The target was the small ribosomal subunit protein uS9, a component of the ribosome.

Target sequence: MPRSRWSVFVMSLANATYATGKRKEAVAKVWIMSGSGKITVNKRDLGDYFGRDVLSMIVRQPFKVTDTVDKFDVVVSTNGGGISGQAGAIKHGISKALIIYEPEHRGVLKKAGFLTRDSRTVERKKYGQHKARKSTQYSKR

The starting design was a helical minibinder of 76 residues: DLEEALEKFEEALGNPDISEEELFEVFMEVMDKLIKKADEYFEEEISEEELREIRREMRRVARKFVEKYEERFGEQ

Here is the predicted structure of the unmutated complex.
Amino acid sequence: MPRSRWSVFVMSLANATYATGKRKEAVAKVWIMSGSGKITVNKRDLGDYFGRDVLSMIVRQPFKVTDTVDKFDVVVSTNGGGISGQAGAIKHGISKALIIYEPEHRGVLKKAGFLTRDSRTVERKKYGQHKARKSTQYSKR
Amino acid sequence: DLEEALEKFEEALGNPDISEEELFEVFMEVMDKLIKKADEYFEEEISEEELREIRREMRRVARKFVEKYEERFGEQ
Repeated sequence: MPRSRWSVFVMSLANATYATGKRKEAVAKVWIMSGSGKITVNKRDLGDYFGRDVLSMIVRQPFKVTDTVDKFDVVVSTNGGGISGQAGAIKHGISKALIIYEPEHRGVLKKAGFLTRDSRTVERKKYGQHKARKSTQYSKR
Repeated sequence: DLEEALEKFEEALGNPDISEEELFEVFMEVMDKLIKKADEYFEEEISEEELREIRREMRRVARKFVEKYEERFGEQ
């Protein structure tokens, strides 16, 4: 068990923001903290984990639209689904974490469509009354 | 539920023999319950003010975890 890497990660959690993201079968547990833009996925560098630039770019999109590139370090534990689904789950989790960290990010992230598990445009029609939140809630208690 | 998870976490904080894995597991159980409550914000079921309360609680729990971790497993 790599204690030194685990210790560094754990000590950073005191000032980190946690969120989870999901895409199909993929789940991502995401921690963001102030930093320099380093992203670690399952104890590996982002580029090493995904191996393809398009997937790495998907993960970085929330930072681009919030103008926070290089302002956060990210640590992710992800499982399930395929690599594409995992990238989407991480993107979803980062988007939530950014809003929990600073709620002012909600507008731009919602407008970009990053708060849905499905990447399609959410409100192409009938904005009427069903922006209300009756049908898209997770299992809540 | 969250209250049960918090009780387990507090019990773990007081356990001098707790393992790294067990301490992290009870910590994450609390964090997972808290994030489920925070998800209600994204569905507009709770206010921004309630989200801030949940964020404060997550930070408090994380700080207690780190303090216990350093005490129990930190460099001596």

The site on the target ran from a helix bearing Trp6, Val10, Met11 and Leu13, across strands carrying Tyr18, Lys29 and Trp31, to a helical region around Lys96, Ile99, Ile100 and Arg106. The binder met it mainly with its second and third helices. All structures and binding outcomes here were computational estimates, and none was measured. Each candidate was built from and compared with the template, the best design up to that point. Substitutions always refer to the binder.

The first candidate combined Phe24 to Leu, Met31 to Ile and Asp32 to Met, and was predicted to destabilize the complex severely. No reliable binding mode emerged. In the template, Phe24 lay against the target's Trp6 and Phe9, Met31 against its Tyr18 and Trp31, and Asp32 formed a hydrogen bond to Tyr18 and a salt bridge to Lys29. Any of these could have been the critical loss.

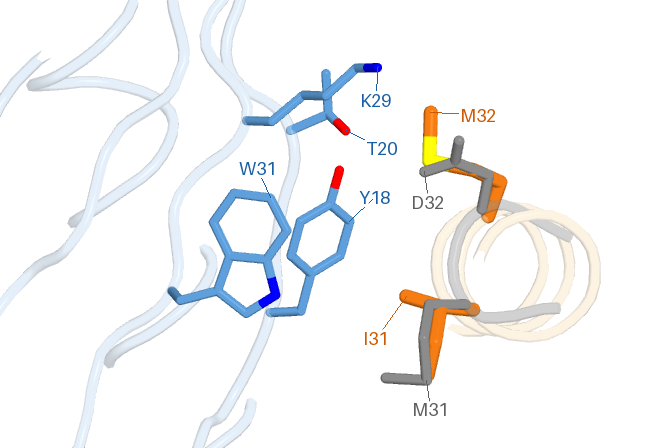
Asp32 to Met and Met31 to Ile near target Tyr18, Lys29 and Trp31, with old side chains gray, new ones orange and target residues blue. The close-ups each come from a single predicted structure, whose polar contacts are dashed; the text follows the consensus of the predictions, so the two can differ.

Glu70 to Ile was predicted to be strongly destabilizing, and the binder could not be placed with confidence. Glu70 had rested against the target's Met11. Isoleucine would seem a natural partner for methionine, but its short, branched shape may have suited this helical position poorly.

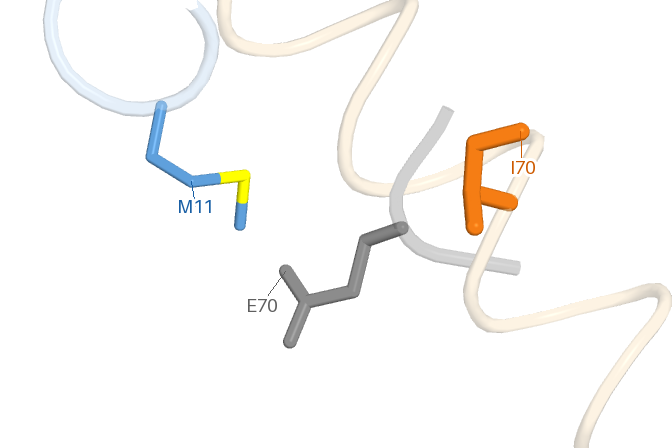
Glu70 to Ile beside target Met11, with the variant laid onto the earlier pose.

With Asp1 to Glu, Glu21 to Ser and Asp39 to Leu, predicted stability fell sharply and the binding mode became uncertain. Only Asp39 had held a steady target contact, a salt bridge to Lys96. Leucine cannot pair with a charge, which made it the likeliest cause, though it was not tested alone.

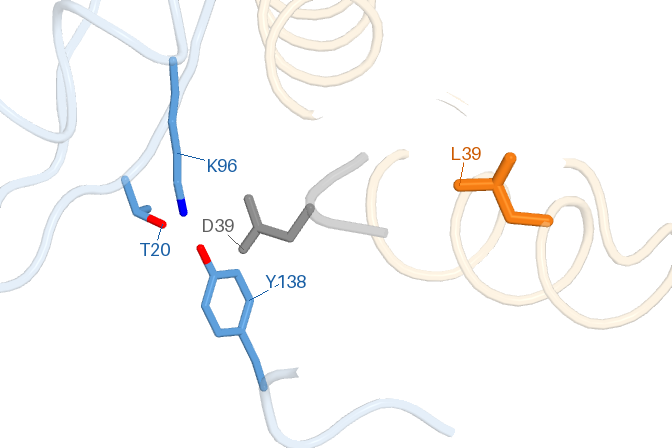
Asp39 to Leu near target Lys96, with the variant laid onto the earlier pose.

Pairing Glu44 to Met with Glu70 to Asp was predicted to destabilize the complex greatly, leaving no dependable pose. Methionine could not replace the salt bridges from Glu44 to the target's Arg106 and Lys110, while aspartate offered less reach toward its Met11. The two effects could not be separated.

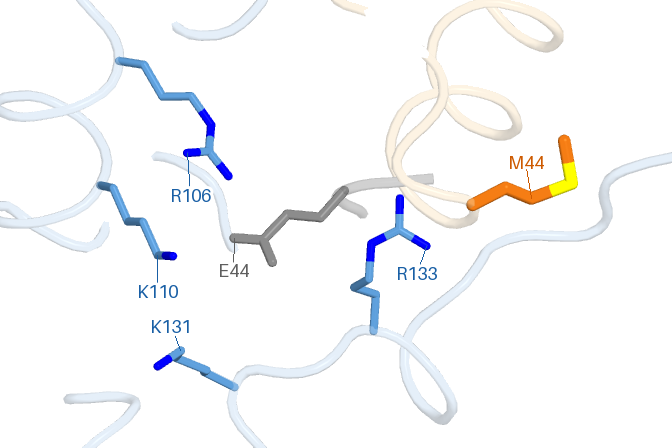
Glu44 to Met near target Arg106 and Lys110, with the variant laid onto the earlier pose.

Phe42 to Met left predicted stability essentially unchanged, and the template was kept. Methionine retained the ring's contacts with the target's Lys96, Ile99 and Ile100 but not Leu115. The binder's Ala38 and Tyr41 gained contacts, while its Phe27 and Met31 lost touch with the target's Trp31. A flexible nonpolar chain apparently served about as well as a ring here.

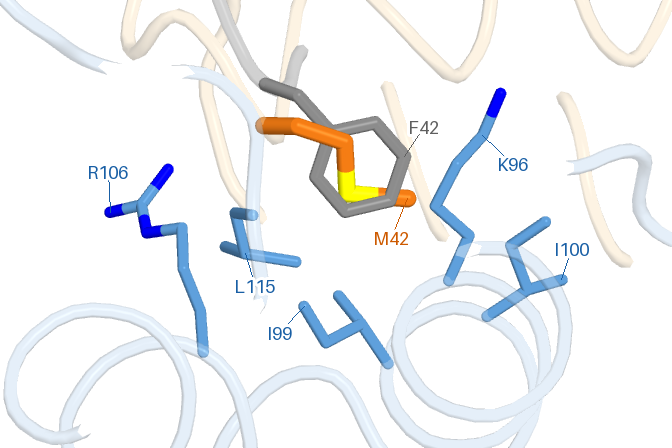
Phe42 to Met among target Lys96, Ile99, Ile100 and Leu115.

Arg55 to His was predicted to stabilize the complex, and this candidate became the template. Arginine had lain against the target's Ile100 and hydrogen-bonded to the backbone of Ile100 and Tyr101. Histidine kept both interactions with Ile100, nestled against Tyr101 instead of bonding to it, and added a hydrogen bond to the target's Thr17. A compact ring able both to pack and to bond seemed to suit this partly polar spot.

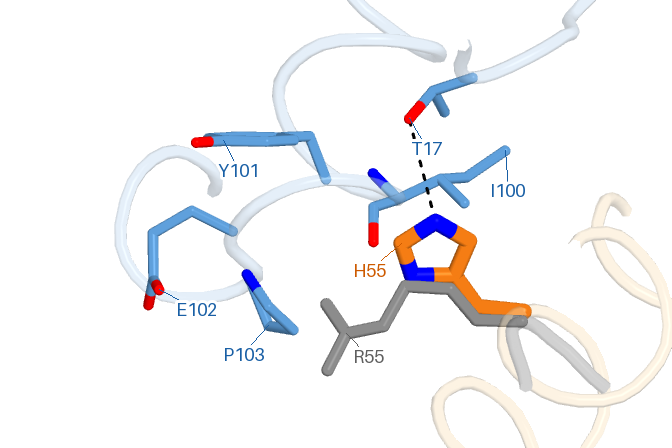
Arg55 to His near target Thr17, Ile100 and Tyr101.

A large predicted destabilization followed Met31 to Arg with Glu44 to Pro, and no convincing complex formed in the model. Arginine put a charge where methionine had met the target's Tyr18 and Trp31. Proline removed the acid that paired with its Arg106 and Lys110 and also constrained the binder's loop. Either might have been enough.

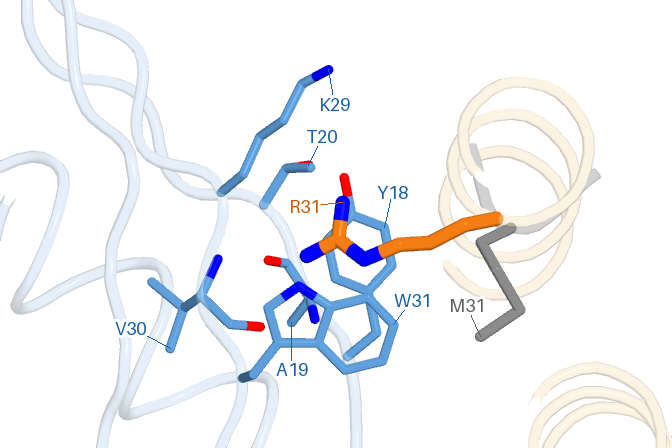
Met31 to Arg near target Tyr18 and Trp31, with the variant laid onto the earlier pose.

Leu51 to Met together with Glu75 to Gln was predicted to destabilize the complex. Methionine still met the target's Ile100, and Gln75 merely grazed its Arg3. The binder's His55, however, lost its hydrogen bond to the Ile100 backbone and its contact with Tyr101. That disturbance may have outweighed new packing against the target's Thr17 and Ala14.

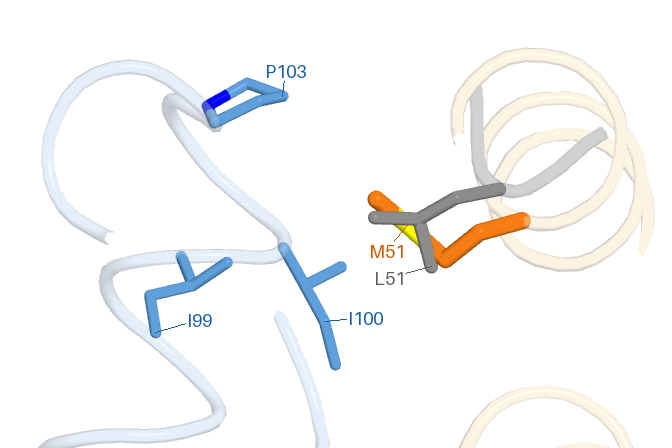
Leu51 to Met near target Ile99, Ile100 and Pro103.

The candidate carrying Phe42 to Met, Glu48 to Asn and Ala62 to Asn was predicted to be about as stable as the template, and was not adopted. Asn48 stayed against the target's Pro103 and added a hydrogen bond to Arg106. Asn62, replacing a marginal contact, bonded to the target backbone at Leu13 and Ala16. Losses seemed to offset these gains: position 42 left the target's Leu115, Phe27 and Met31 left its Trp31, and Asp32 lost its salt bridge to Lys29.

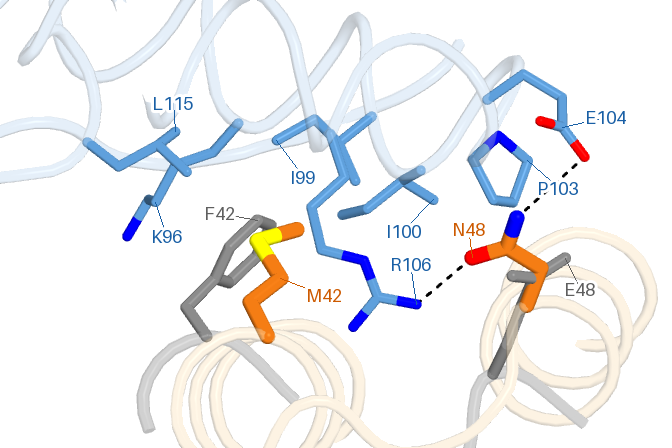
Phe42 to Met and Glu48 to Asn near target Ile99, Ile100, Pro103 and Arg106.

Glu45 to Asp with Met58 to Val was predicted to destabilize the complex markedly. Met58 had reached the target's Tyr18, whereas the shorter valine made no steady contact. The binder's Leu51 and Val66 also came away from the target's Ile100 and Met11, respectively. Neither acid at position 45 held a target contact, but an effect on the binder's loop could not be excluded.

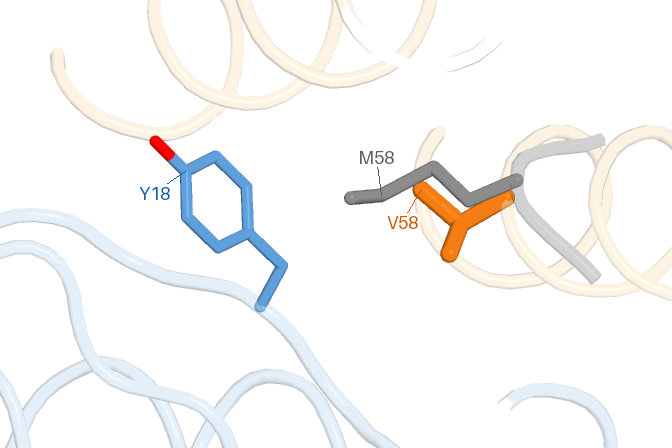
Met58 to Val beside target Tyr18.

For Glu45 to Gly alone, the prediction was severe destabilization, with no trustworthy pose. The contacts did not explain this, since Glu45 had no steady partner on the target. Glycine may have loosened the loop that positioned the binder's Glu44.

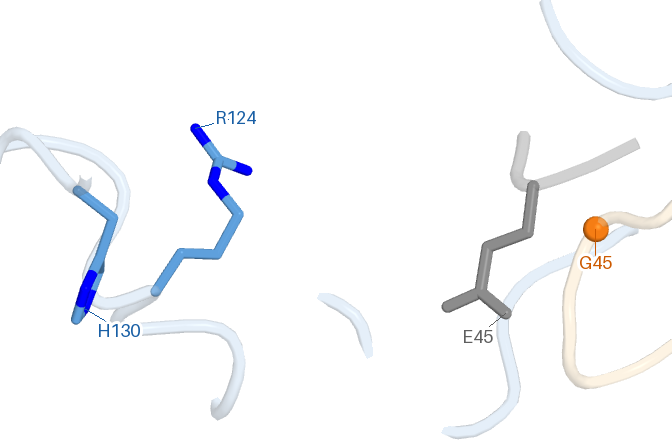
Glu45 to Gly, with target Arg124 and His130.

Shortening Phe27 to Leu was predicted to make the complex less stable. The ring had spanned the target's Leu13 and Trp31, while leucine only brushed Leu13. The binder's Phe65 gained contact with Leu13, but apparently could not make up for the missing bulk.

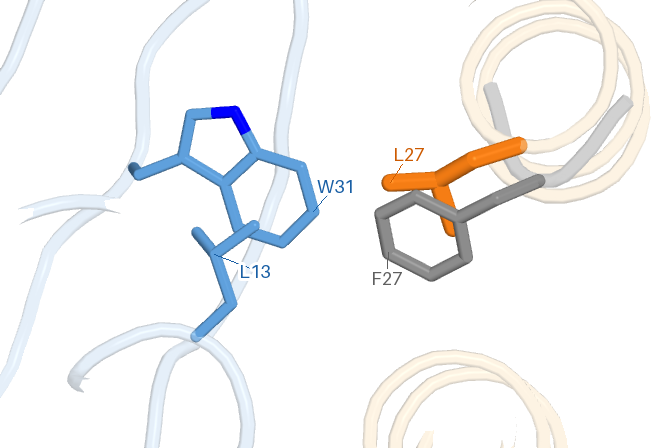
Phe27 to Leu near target Leu13 and Trp31.

Met58 to Gln, Phe65 to Tyr and Gly74 to Ile were together predicted to stabilize the complex, and all were carried into the template. Gln58 traded packing against the target's Tyr18 for a hydrogen bond to its backbone. Tyr65 kept the contact with the target's Val10 and extended to Leu13, while Ile74 only skimmed Ser7. Contacts along the same target helix increased on balance. Both the backbone bond and the wider packing were plausible contributors, but neither was isolated.

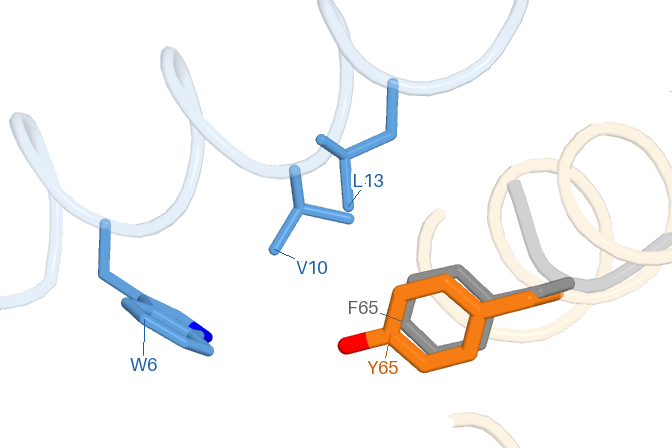
Phe65 to Tyr near target Trp6, Val10 and Leu13.

Met28 to Phe was predicted to destabilize the complex substantially. Methionine had fitted against the target's Tyr18 and Trp31. The ring kept Tyr18 but met Lys29 in place of Trp31, and the salt bridge from the binder's Asp32 to Lys29 disappeared. The rigid side chain probably crowded that charge pair.

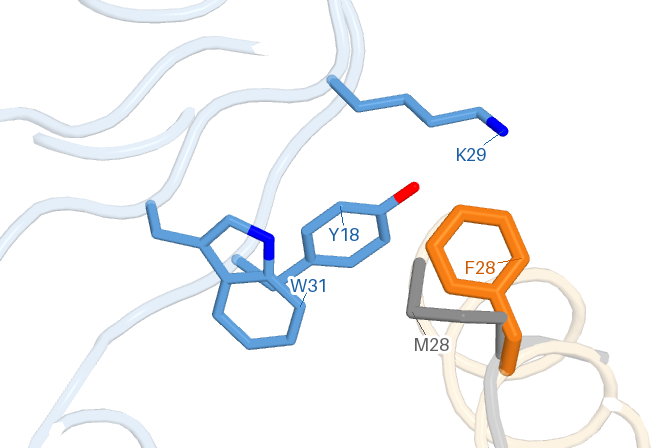
Met28 to Phe near target Tyr18, Lys29 and Trp31.

Combining Asp39 to Asn, Phe42 to Leu and Tyr65 to Trp gave a far less stable predicted complex. The salt bridge to the target's Lys96 became a hydrogen bond, and Leu42 fell short of its Leu115. Trp65 still met the target's Val10 and Leu13, but the binder's Glu20 and Phe24 lost Trp6, and Phe27 lost Leu13. The larger ring may have displaced these neighbors, although the lost charge was equally suspect.

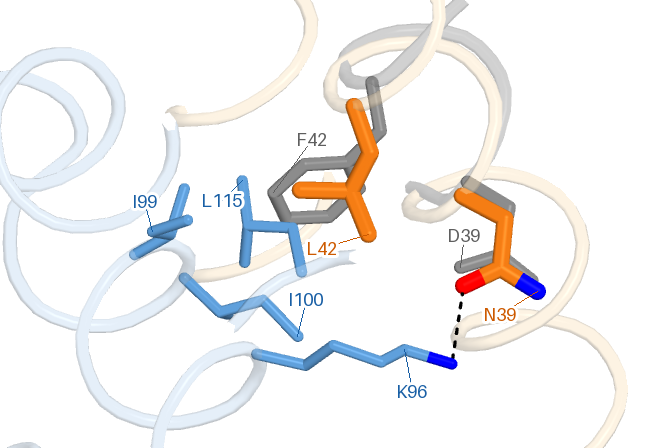
Phe42 to Leu and Asp39 to Asn near target Lys96, Ile99 and Leu115.

Gly14 to Ala had no appreciable effect on predicted stability and was not retained. The position lay in the binder's first helix, and neither residue made steady contact with the target.

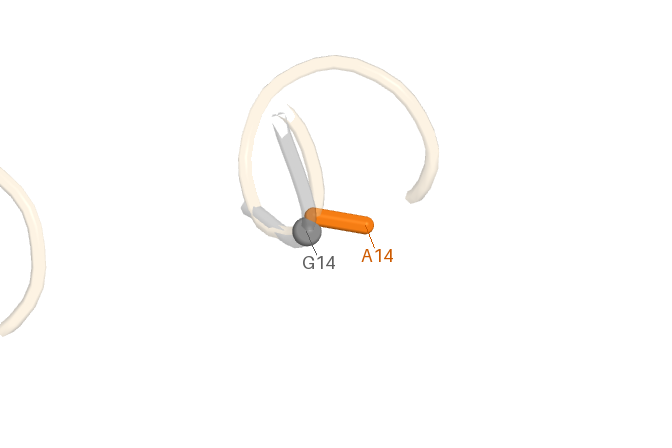
Gly14 to Ala, with no target residue close enough to be drawn.

Met28 to Arg alongside Glu70 to Arg was predicted to destabilize the complex. Arg28 gave up the packing against the target's Tyr18 and Trp31 and brought a positive charge close to its Lys29, the likelier source of the penalty. Arg70 preserved contact with the target's Met11. A pose survived here, unlike with isoleucine or aspartate, suggesting that length mattered more than charge at position 70.

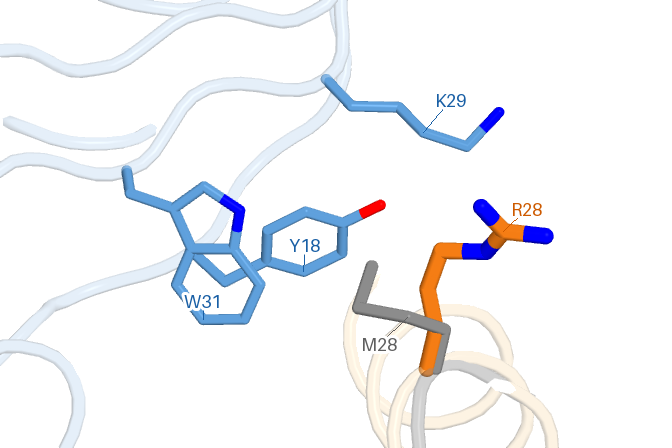
Met28 to Arg near target Tyr18, Lys29 and Trp31.

Asp39 to Phe, made alone, was predicted to destabilize the complex drastically, and no credible binding mode remained. The ring could not form the salt bridge to the target's Lys96. Together with the leucine and asparagine candidates, this pointed to a need for negative charge here.

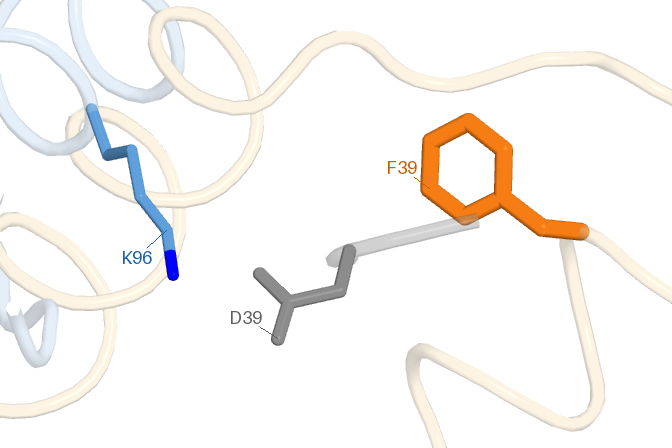
Asp39 to Phe beside target Lys96, with the variant laid onto the earlier pose.

Ile35 to Ala with Arg59 to Leu was predicted to stabilize the complex, and the candidate replaced the template. Ala35 kept contact with the target's Tyr18 but released Ala19. Leu59 settled against the target's Asn15, which arginine had scarcely reached. The binder's Ala38 also gained packing with the target's Ile100, and Gln58 with its Tyr18. Less bulk may have let the helices sit closer, though the credit could not be divided.

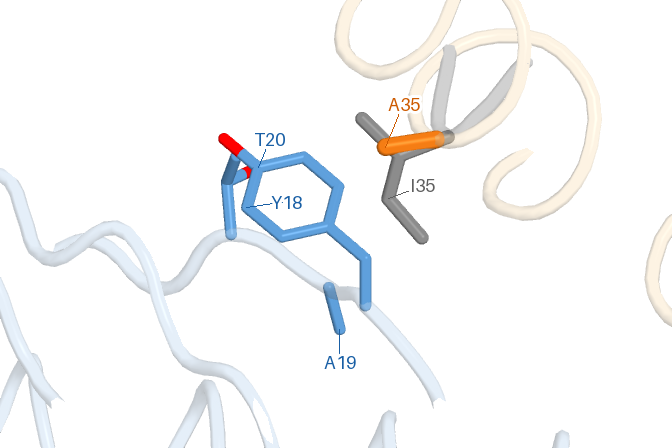
Ile35 to Ala near target Tyr18, Ala19 and Thr20, with the old binder laid onto the new pose.

This candidate was the best overall, with a confidently modelled interface and far greater predicted stability than the start. It carried Ile35 to Ala, Arg55 to His, Met58 to Gln, Arg59 to Leu, Phe65 to Tyr and Gly74 to Ile.

Final sequence: DLEEALEKFEEALGNPDISEEELFEVFMEVMDKLAKKADEYFEEEISEEELREIHREQLRVARKYVEKYEERFIEQ

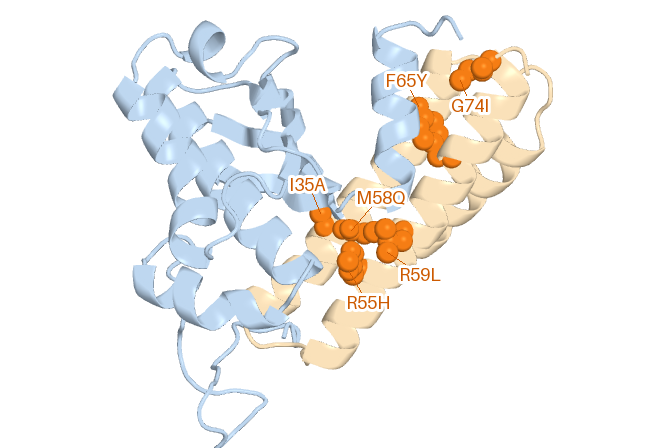
The final complex, with the target pale blue, the binder pale orange and side chains that differ from the start as orange spheres.

The predictions favored a nonpolar binder face supported by acids. Phe27, Met28 and Met31 covered the target's Leu13, Tyr18 and Trp31, with an aromatic ring preferred at 27 and a flexible, uncharged chain at 28. Phe24, Tyr65, Val66 and Tyr69 lined the target helix from Trp6 to Ala14, and Phe42, or equally methionine, covered its Ile99. The binder's Asp32, Asp39 and Glu44 paired with the target's Lys29, Lys96 and Arg106 with Lys110, respectively, and the evidence was clearest for Asp39.

Histidine at 55, between the target's Thr17, Ile100 and Tyr101, was the only gain traced to a single substitution. Gln58 with Tyr65 and Ile74, and Ala35 with Leu59, were favored as groups. The predictions argued against removing the interface acids, placing a ring or positive charge at 28, shrinking Phe27, shortening the side chain at 70, or putting glycine in the loop at 45.